# Designing an antibody Fv against NEQ431

The surface covered by this antibody, on the UPF0215 protein NEQ431 from Nanoarchaeum equitans, consists of several loops bordered by strands and helices. It presents a pair of aspartates, exposed backbone, hydrophobic side chains and a loop carrying positive charges. All structures and binding effects described here were predicted by computation, not measured in a laboratory.

Target sequence: MKKFARFIGIDDGYFVRNVHKKTKLIGAITKHTILDGVLSREITIDGDDVSEKIIDMIKNSNHYYQIRGIILYGITFAGFNIADVELIYKNLGLPIIIVMERPPKDIFYKAIEKYKPNGIELIKKAGPIYKTKTPFGYTYYQVYGIDKDTASNIINNLAIVSKIPEPARVAHMIARGVTKGDSSKPRAGGDSNPGPAG

Starting design: VH: QVQLQESGPGLVKPSETLSLTCTVSGGSISDYYVHWVRQAPGKGLEWLGVIYYSGSTDYNTPFTSRLTISVDTSKNQFSLKLSSVTAADTAVYYCARDETVREYGSGYIWEGYFDYWGQGTLVTVSS VL: EIVLTQSPDFQSVTPKEKVTITCRASQSIGSYIHWYQQKPDQSPKLLIKYASESFSGIPSRFSGSGSGTDFTLTINSLEAEDAATYYCQQSNSWPYTFGQGTKLEIK

Structure prediction before any mutation:
Amino acid sequence: MKKFARFIGIDDGYFVRNVHKKTKLIGAITKHTILDGVLSREITIDGDDVSEKIIDMIKNSNHYYQIRGIILYGITFAGFNIADVELIYKNLGLPIIIVMERPPKDIFYKAIEKYKPNGIELIKKAGPIYKTKTPFGYTYYQVYGIDKDTASNIINNLAIVSKIPEPARVAHMIARGVTKGDSSKPRAGGDSNPGPAG
Amino acid sequence: QVQLQESGPGLVKPSETLSLTCTVSGGSISDYYVHWVRQAPGKGLEWLGVIYYSGSTDYNTPFTSRLTISVDTSKNQFSLKLSSVTAADTAVYYCARDETVREYGSGYIWEGYFDYWGQGTLVTVSS
Amino acid sequence: EIVLTQSPDFQSVTPKEKVTITCRASQSIGSYIHWYQQKPDQSPKLLIKYASESFSGIPSRFSGSGSGTDFTLTINSLEAEDAATYYCQQSNSWPYTFGQGTKLEIK
């Protein structure tokens, strides 16, 4: 039955801080690795509304009772709009897996302390960062409402083209496509970022 | 491709203000940070500070009272001013690009490496 | 402030030899170390990012490894054009810091 389980991957779209006030929040629902639905909301850049928007988007969808887990592409959305995994879990009853390409740098935590100090508590609620090996390298993750070994298996079952699981990877591509007009990352010097392929 | 080019006076008198400009061409500056790094003759590299295109800055601690980094987004130009210079400030000054990267999701911060450097400009502090 | 200590400060090497340069951080920096090559009168050139990821266009003879506090840059089968000064740089914490450099010369 795990092969046919539905997951929702969540990510936000392109934005320019100090220019845009809002960006898109995308939920990509997959049946295993096949896209089965797309949900959208808007969230405030550097705001506090991402948790409410995630809850509203999922709870008011036709897919709510079929979704078995939430895969967040990082804990931050639209800059420093930080997900409250405890609140999300309490309202939806769904396990949460946060995925990322690398553990955060020390300077990221310093930036939160300086610019979004109430976000430190939200980050602490997400618990320790684990890593799991995939065919595409190490994926770093946190869990809420699910044990780390089960989450590792889910990540490996859903990571088929990159170390980021398909629900989150597809959510990212859709979010960038609808906000920037092209899901591809602008070409820079070399292959420096192992994030989702465009 | 992205190119960075430093410009400014090569000679500055002690106690005066060193002023340099970094002009960025071949891309939008909204997608990366510009750092300033210097190298005294025959010495290693020293990081001075960083500016984001929005004007946010972080400075290396010894320079916080003397250093100002600014940006003019309409000209794709970054500026460095170092006040009250001494002979110890004689160096080649570089501007360097640090691309923005997603951190822990959408918290855009620094990649942390410098993929493009200007050619550097020597500034000599001499009476 | 994170201090990066490179070893050796200087090495005279024969072409086609394997060269290893080390960089030790004063505290753990994960994999947030980067390696640069600087030839006389030139700007630094990025070789390796994130400890082990080769930058675009860099010859395959250059490789990096390590995590935490101990890092290495390896040049397999050194070429004459590799005579330069090599720097490690950390980006885990402010301020960014560089190692003191390792100068390679050809015998």

Residues are numbered sequentially along each chain, not by an antibody scheme. Binder residues are labelled VH or VL, and all others belong to the target. Each step modified the baseline, meaning the best design so far.

## Step 1. VL K49Q and S93K

Binding was modelled for VL K49Q with S93K, which hurt it, so the starting design remained the baseline. VL S93 had hydrogen-bonded to target D106, while framework residue VL K49 had no stable contact. The variant could not be placed reliably on the target, leaving the cause uncertain.

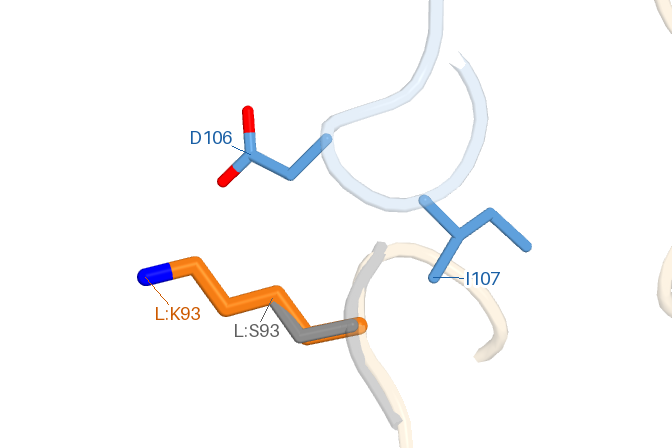
VL S93K near target D106 and I107, with the old side chain gray, the new one orange and target residues blue. These views use one predicted model apiece and draw its polar contacts as dashes; the description keeps to bonds found in a majority of the models.

## Step 2. VH S106H and VL Y50E

When VH S106H and VL Y50E were introduced, predicted binding declined, and both were discarded. VH S106 had hydrogen-bonded to target D12, T76 and G79, and VL Y50 had rested against target R102. Disturbing either site may have been costly, but no dependable structure emerged to show which.

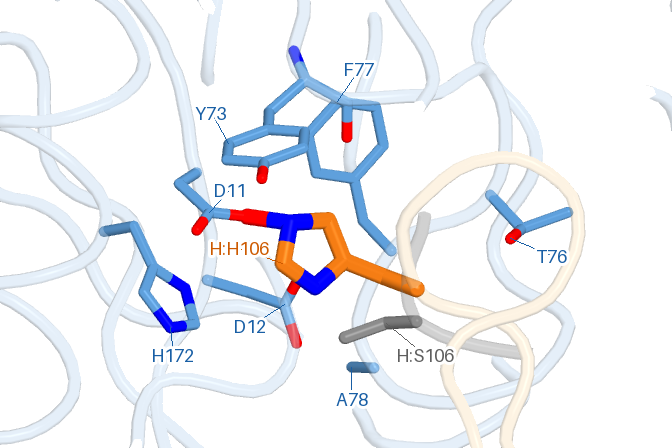
VH S106H with target D12, T76, F77 and their neighbours.

## Step 3. VH S54E and R102K

Per the model, binding after VH S54E and R102K moved sharply upward, and this became the baseline. In CDR-H3, VH R102 had formed a salt bridge with target D11 and lain against H172. The lysine bridged both D11 and D12 and packed against Y73, so its compact charged tip may suit the aspartate pair.

VH E54 also met target N18 more fully than serine had, and the Fv shifted, pairing VH D31 with target K180. Neither substitution could be credited alone.

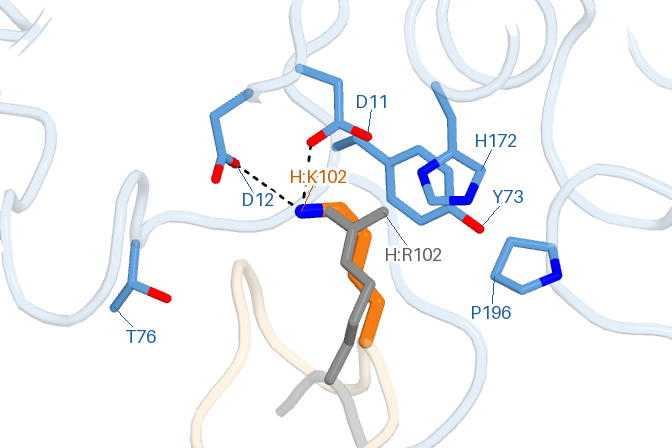
VH R102K with target D11, D12, Y73 and H172.

## Step 4. VH W110I and VL S56H

Predicted affinity following VH W110I and VL S56H turned out essentially unchanged, and the baseline stood. VH I110 lost the tryptophan's packing against target I107 but kept the hydrogen bond to K105, which used the binder's backbone. VL H56 gained only glancing contact with target A188 and G189. The large indole ring appeared dispensable.

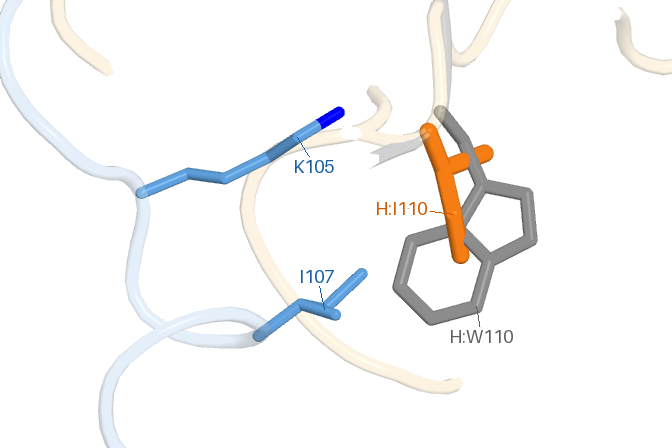
VH W110I with target K105 and I107.

## Step 5. VH E54S, E99S, V101T, Y108W and W110F

Following VH E54S, E99S, V101T, Y108W and W110F, the target was predicted to be bound better, and all five were carried forward. VH S54 gave up target N18, while VH positions 99 and 101 remained marginal. VH Y108 had packed against target F15, R17 and G79, whereas tryptophan only grazed F15 and G79. VH F110 kept the backbone bond to target K105 but lost I107.

The Fv shifted, bringing VH E103 against target P104, but these mostly thinner contacts did not explain the gain.

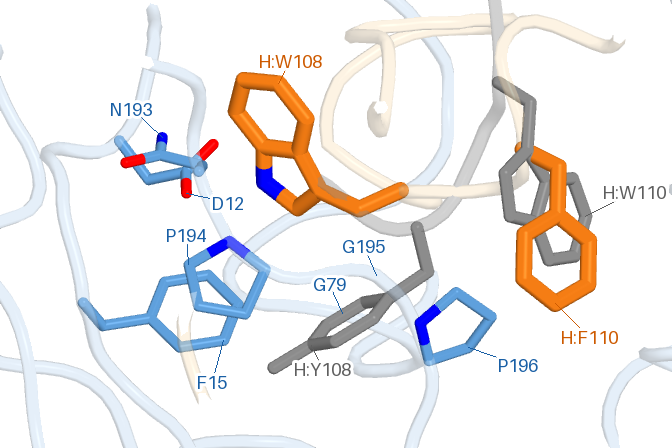
VH Y108W and W110F with target residues including D12, F15 and G79.

## Step 6. VH Y53H and VL W94D

Binding was computed for VH Y53H with VL W94D, which hurt it severely, and both were rejected. VH Y53 had only brushed target N18, but VL W94 had packed against I107. Putting a carboxylate beside that hydrophobic side chain was a plausible cause, although the substitutions were not separated and the variant's placement was unreliable.

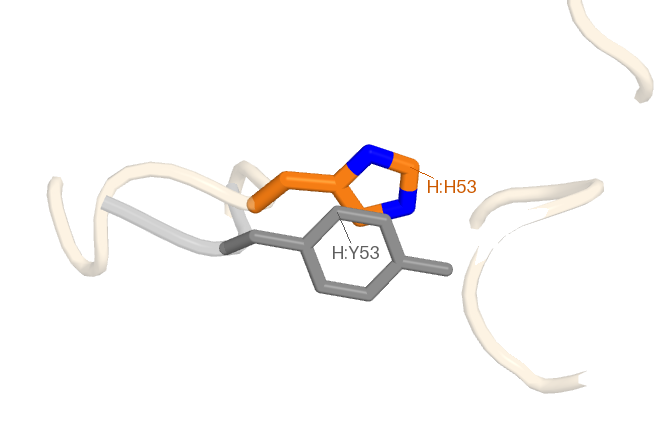
VH Y53H, with the old binder laid onto the new pose and no target residue near enough to draw.

## Step 7. VH S99E, VH T100E and VL G30D

When VH S99E, VH T100E and VL G30D entered the baseline, predicted binding held steady, so none was kept. VH T100 had hydrogen-bonded to the backbone of target N193. Glutamate still bonded there and added a salt bridge to R187. However, VH E99 lay close to the like-charged target D191, possibly offsetting that gain. VL D30 merely skimmed the surface.

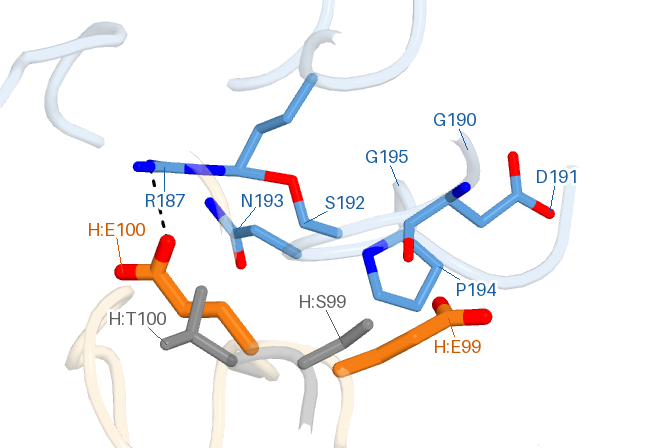
VH T100E and S99E with target R187, D191, S192 and N193.

## Step 8. VH R97F and I109V

Modelled binding after VH R97F and I109V moved neither up nor down appreciably, leaving the baseline in place. VH F97 lost the arginine's faint contact with target G189, and VH V109 grazed K105 and F108 just as isoleucine had. Both positions probably contributed little in that arrangement.

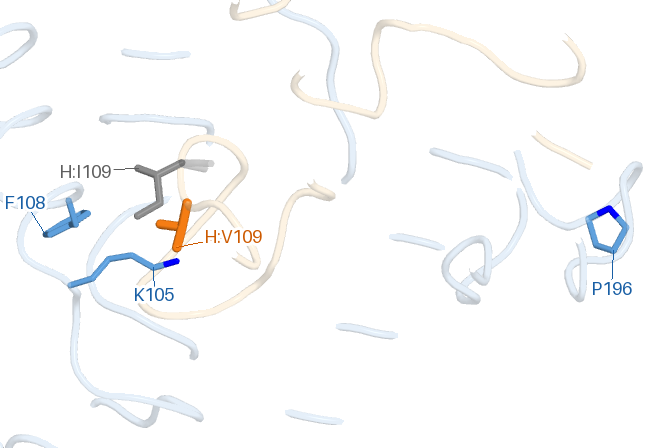
VH I109V with target K105, F108 and P196.

## Step 9. VH S56D and S99E

Computed affinity following VH S56D and S99E turned out higher, giving a new baseline. In CDR-H2, VH S56 had scarcely reached target Y115, whereas aspartate, a good acceptor for a tyrosine hydroxyl, hydrogen-bonded to it. VH Y53 also regained a bond to the backbone of target R17. VH E99 made no lasting contact, so the aspartate offered the more direct explanation, though it was not tested alone.

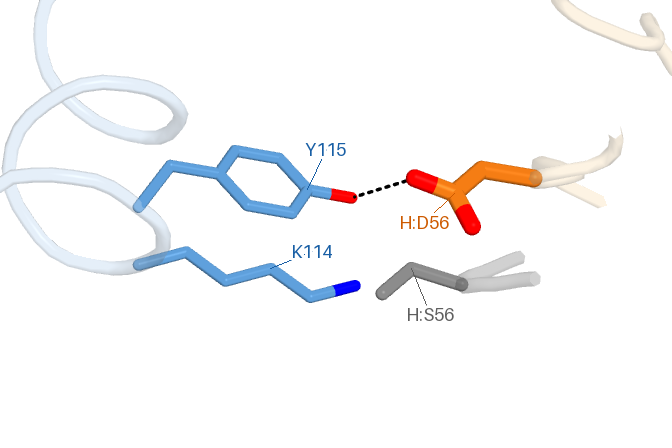
VH S56D with target K114 and Y115.

## Step 10. VH V50Y, Y53W and T100E

Following VH V50Y, Y53W and T100E, the target was expected to be bound about as well as before, and the baseline was retained. VH W53 traded the tyrosine's contacts with target R17 for packing against N18, VH E100 formed a salt bridge with R17, and VH Y50 brushed K114 and Y115. As the Fv moved, VH D31 lost target Y14 and K180, so gains and losses may have cancelled.

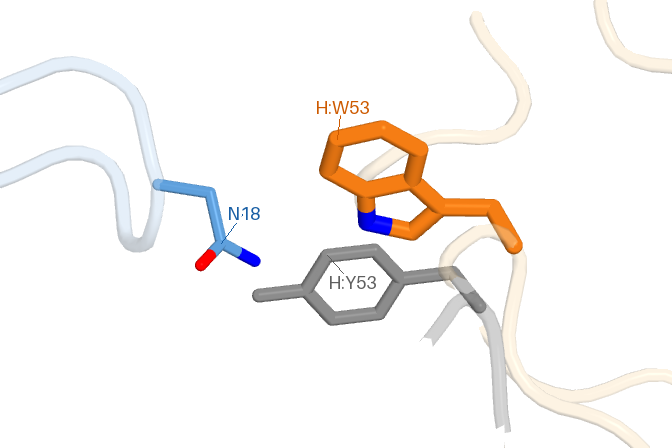
VH Y53W near target N18, with the old binder laid onto the new pose.

## Step 11. VH S54K and S106W

Binding was modelled for VH S54K with S106W, which neither helped nor hurt, and they were not adopted. VH S106 had bonded to target T76, A78 and G79. In a shifted complex, tryptophan instead lay against target R102, P103, P104 and F108, perhaps compensating through its broad ring. VH K54 found no stable partner.

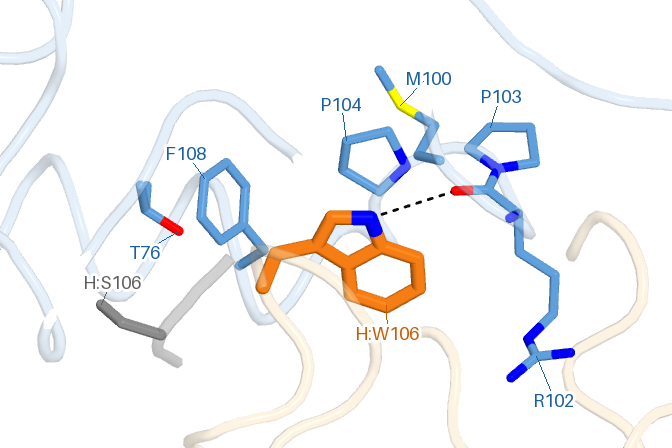
VH S106W with target R102, P103, P104 and F108, the old binder laid onto the new pose.

## Step 12. VH S28Q, VH S106T and VL N92M

When VH S28Q, VH S106T and VL N92M were introduced, predicted binding declined, and the baseline stayed. VH Q28 gained hydrogen bonds to target Y14 and K180. VH T106 added packing but lost the serine's side-chain bonds to the backbone of target A78 and G79, and VL M92 likewise lost the asparagine's bond to the D106 backbone. VH Y104 also lost its backbone pairing with target I75. These polar losses may have outweighed the additions.

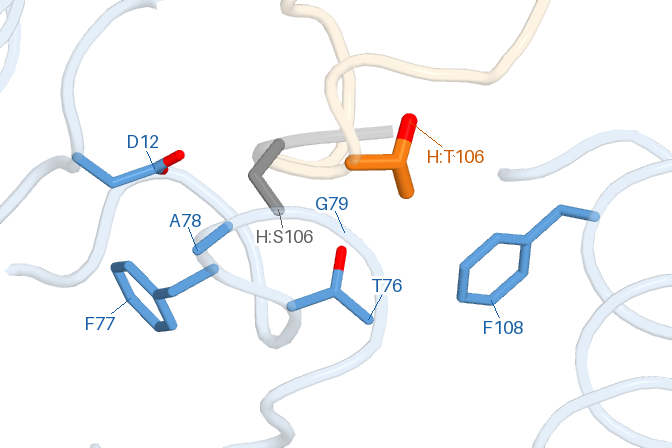
VH S106T with target T76, A78, G79 and F108.

## Step 13. VH D56S, T100E and T101Y

Per the model, binding after VH D56S, T100E and T101Y moved steeply downward, and the set was dropped. VH S56 still bonded to target Y115. At two previously unengaged positions, VH E100 reached target R17, G195 and P196, and VH Y101 reached S192 and G198. The Fv shifted, breaking the links from VH D31 to target K180, VH Y53 to R17 and VH Y104 to I75. Contacts with the glycine-rich, probably flexible tail may have been poor replacements.

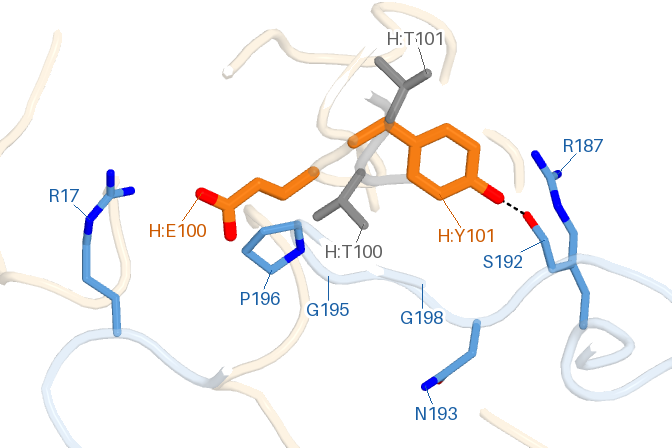
VH T100E and T101Y with target R17, S192, G195, P196 and G198.

## Step 14. VH I29F, D56S and T100E

Predicted affinity following VH I29F, D56S and T100E turned out about the same, so the baseline held. VH position 29 stayed out of contact, VH S56 packed against target Y115 without the hydrogen bond, and VH E100 just reached R17. Because two substitutions were shared with step 13, the comparison implicated VH T101Y in that decline, unless VH I29F compensated here.

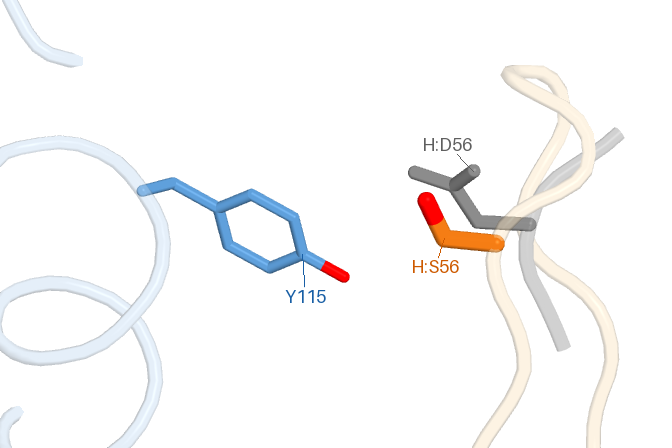
VH D56S with target Y115.

## The resulting design

The best design came from step 9 and was predicted to bind far better than the start, with a confidently modelled interface. It carried VH S56D, V101T, R102K, Y108W and W110F, with VL unchanged.

Final design: VH: QVQLQESGPGLVKPSETLSLTCTVSGGSISDYYVHWVRQAPGKGLEWLGVIYYSGDTDYNTPFTSRLTISVDTSKNQFSLKLSSVTAADTAVYYCARDETTKEYGSGWIFEGYFDYWGQGTLVTVSS VL: EIVLTQSPDFQSVTPKEKVTITCRASQSIGSYIHWYQQKPDQSPKLLIKYASESFSGIPSRFSGSGSGTDFTLTINSLEAEDAATYYCQQSNSWPYTFGQGTKLEIK

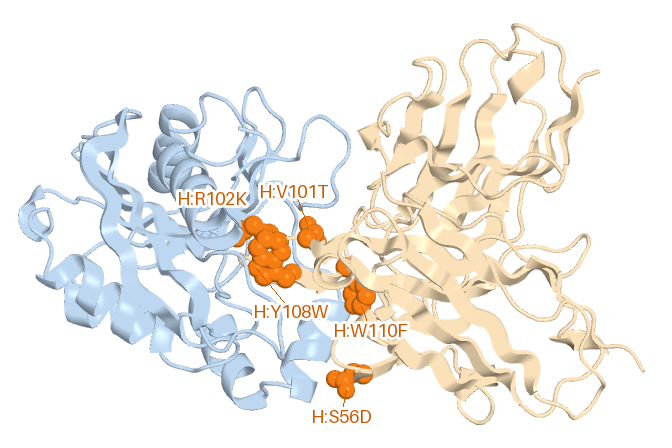
The final complex, with the target pale blue, the binder pale orange and side chains that differ from the start as orange spheres.

## What this target wants from a binder

The predictions favored an interface centred on CDR-H3, with lysine at VH 102 facing target D11 and D12, and glutamate at VH 103 pairing with K105. VH Y104, never varied, bonded to the backbone of target I75 and T76 and packed among M100, P104 and F108. Serine at VH 106 suited the nearby loop backbone, although tryptophan was tolerated in a shifted arrangement. VH 110 bonded through its own backbone and accepted several hydrophobic side chains.

Around that centre, the favored design placed aspartates at VH 31 and 56 against target K180 and Y115. VL Y32, Y50 and E53 surrounded target R102, VL N92 bonded to D106, and VL W94 and Y96 covered I107.

The predictions argued against tyrosine at VH 101 and, less certainly because substitutions came in groups, against histidine or threonine at VH 106 and replacing VL Y50 or VL residues 92 to 94, especially with a charge beside target I107. Extra contacts alone were not enough, since no variant containing VH T100E improved predicted binding, even when it formed a new salt bridge.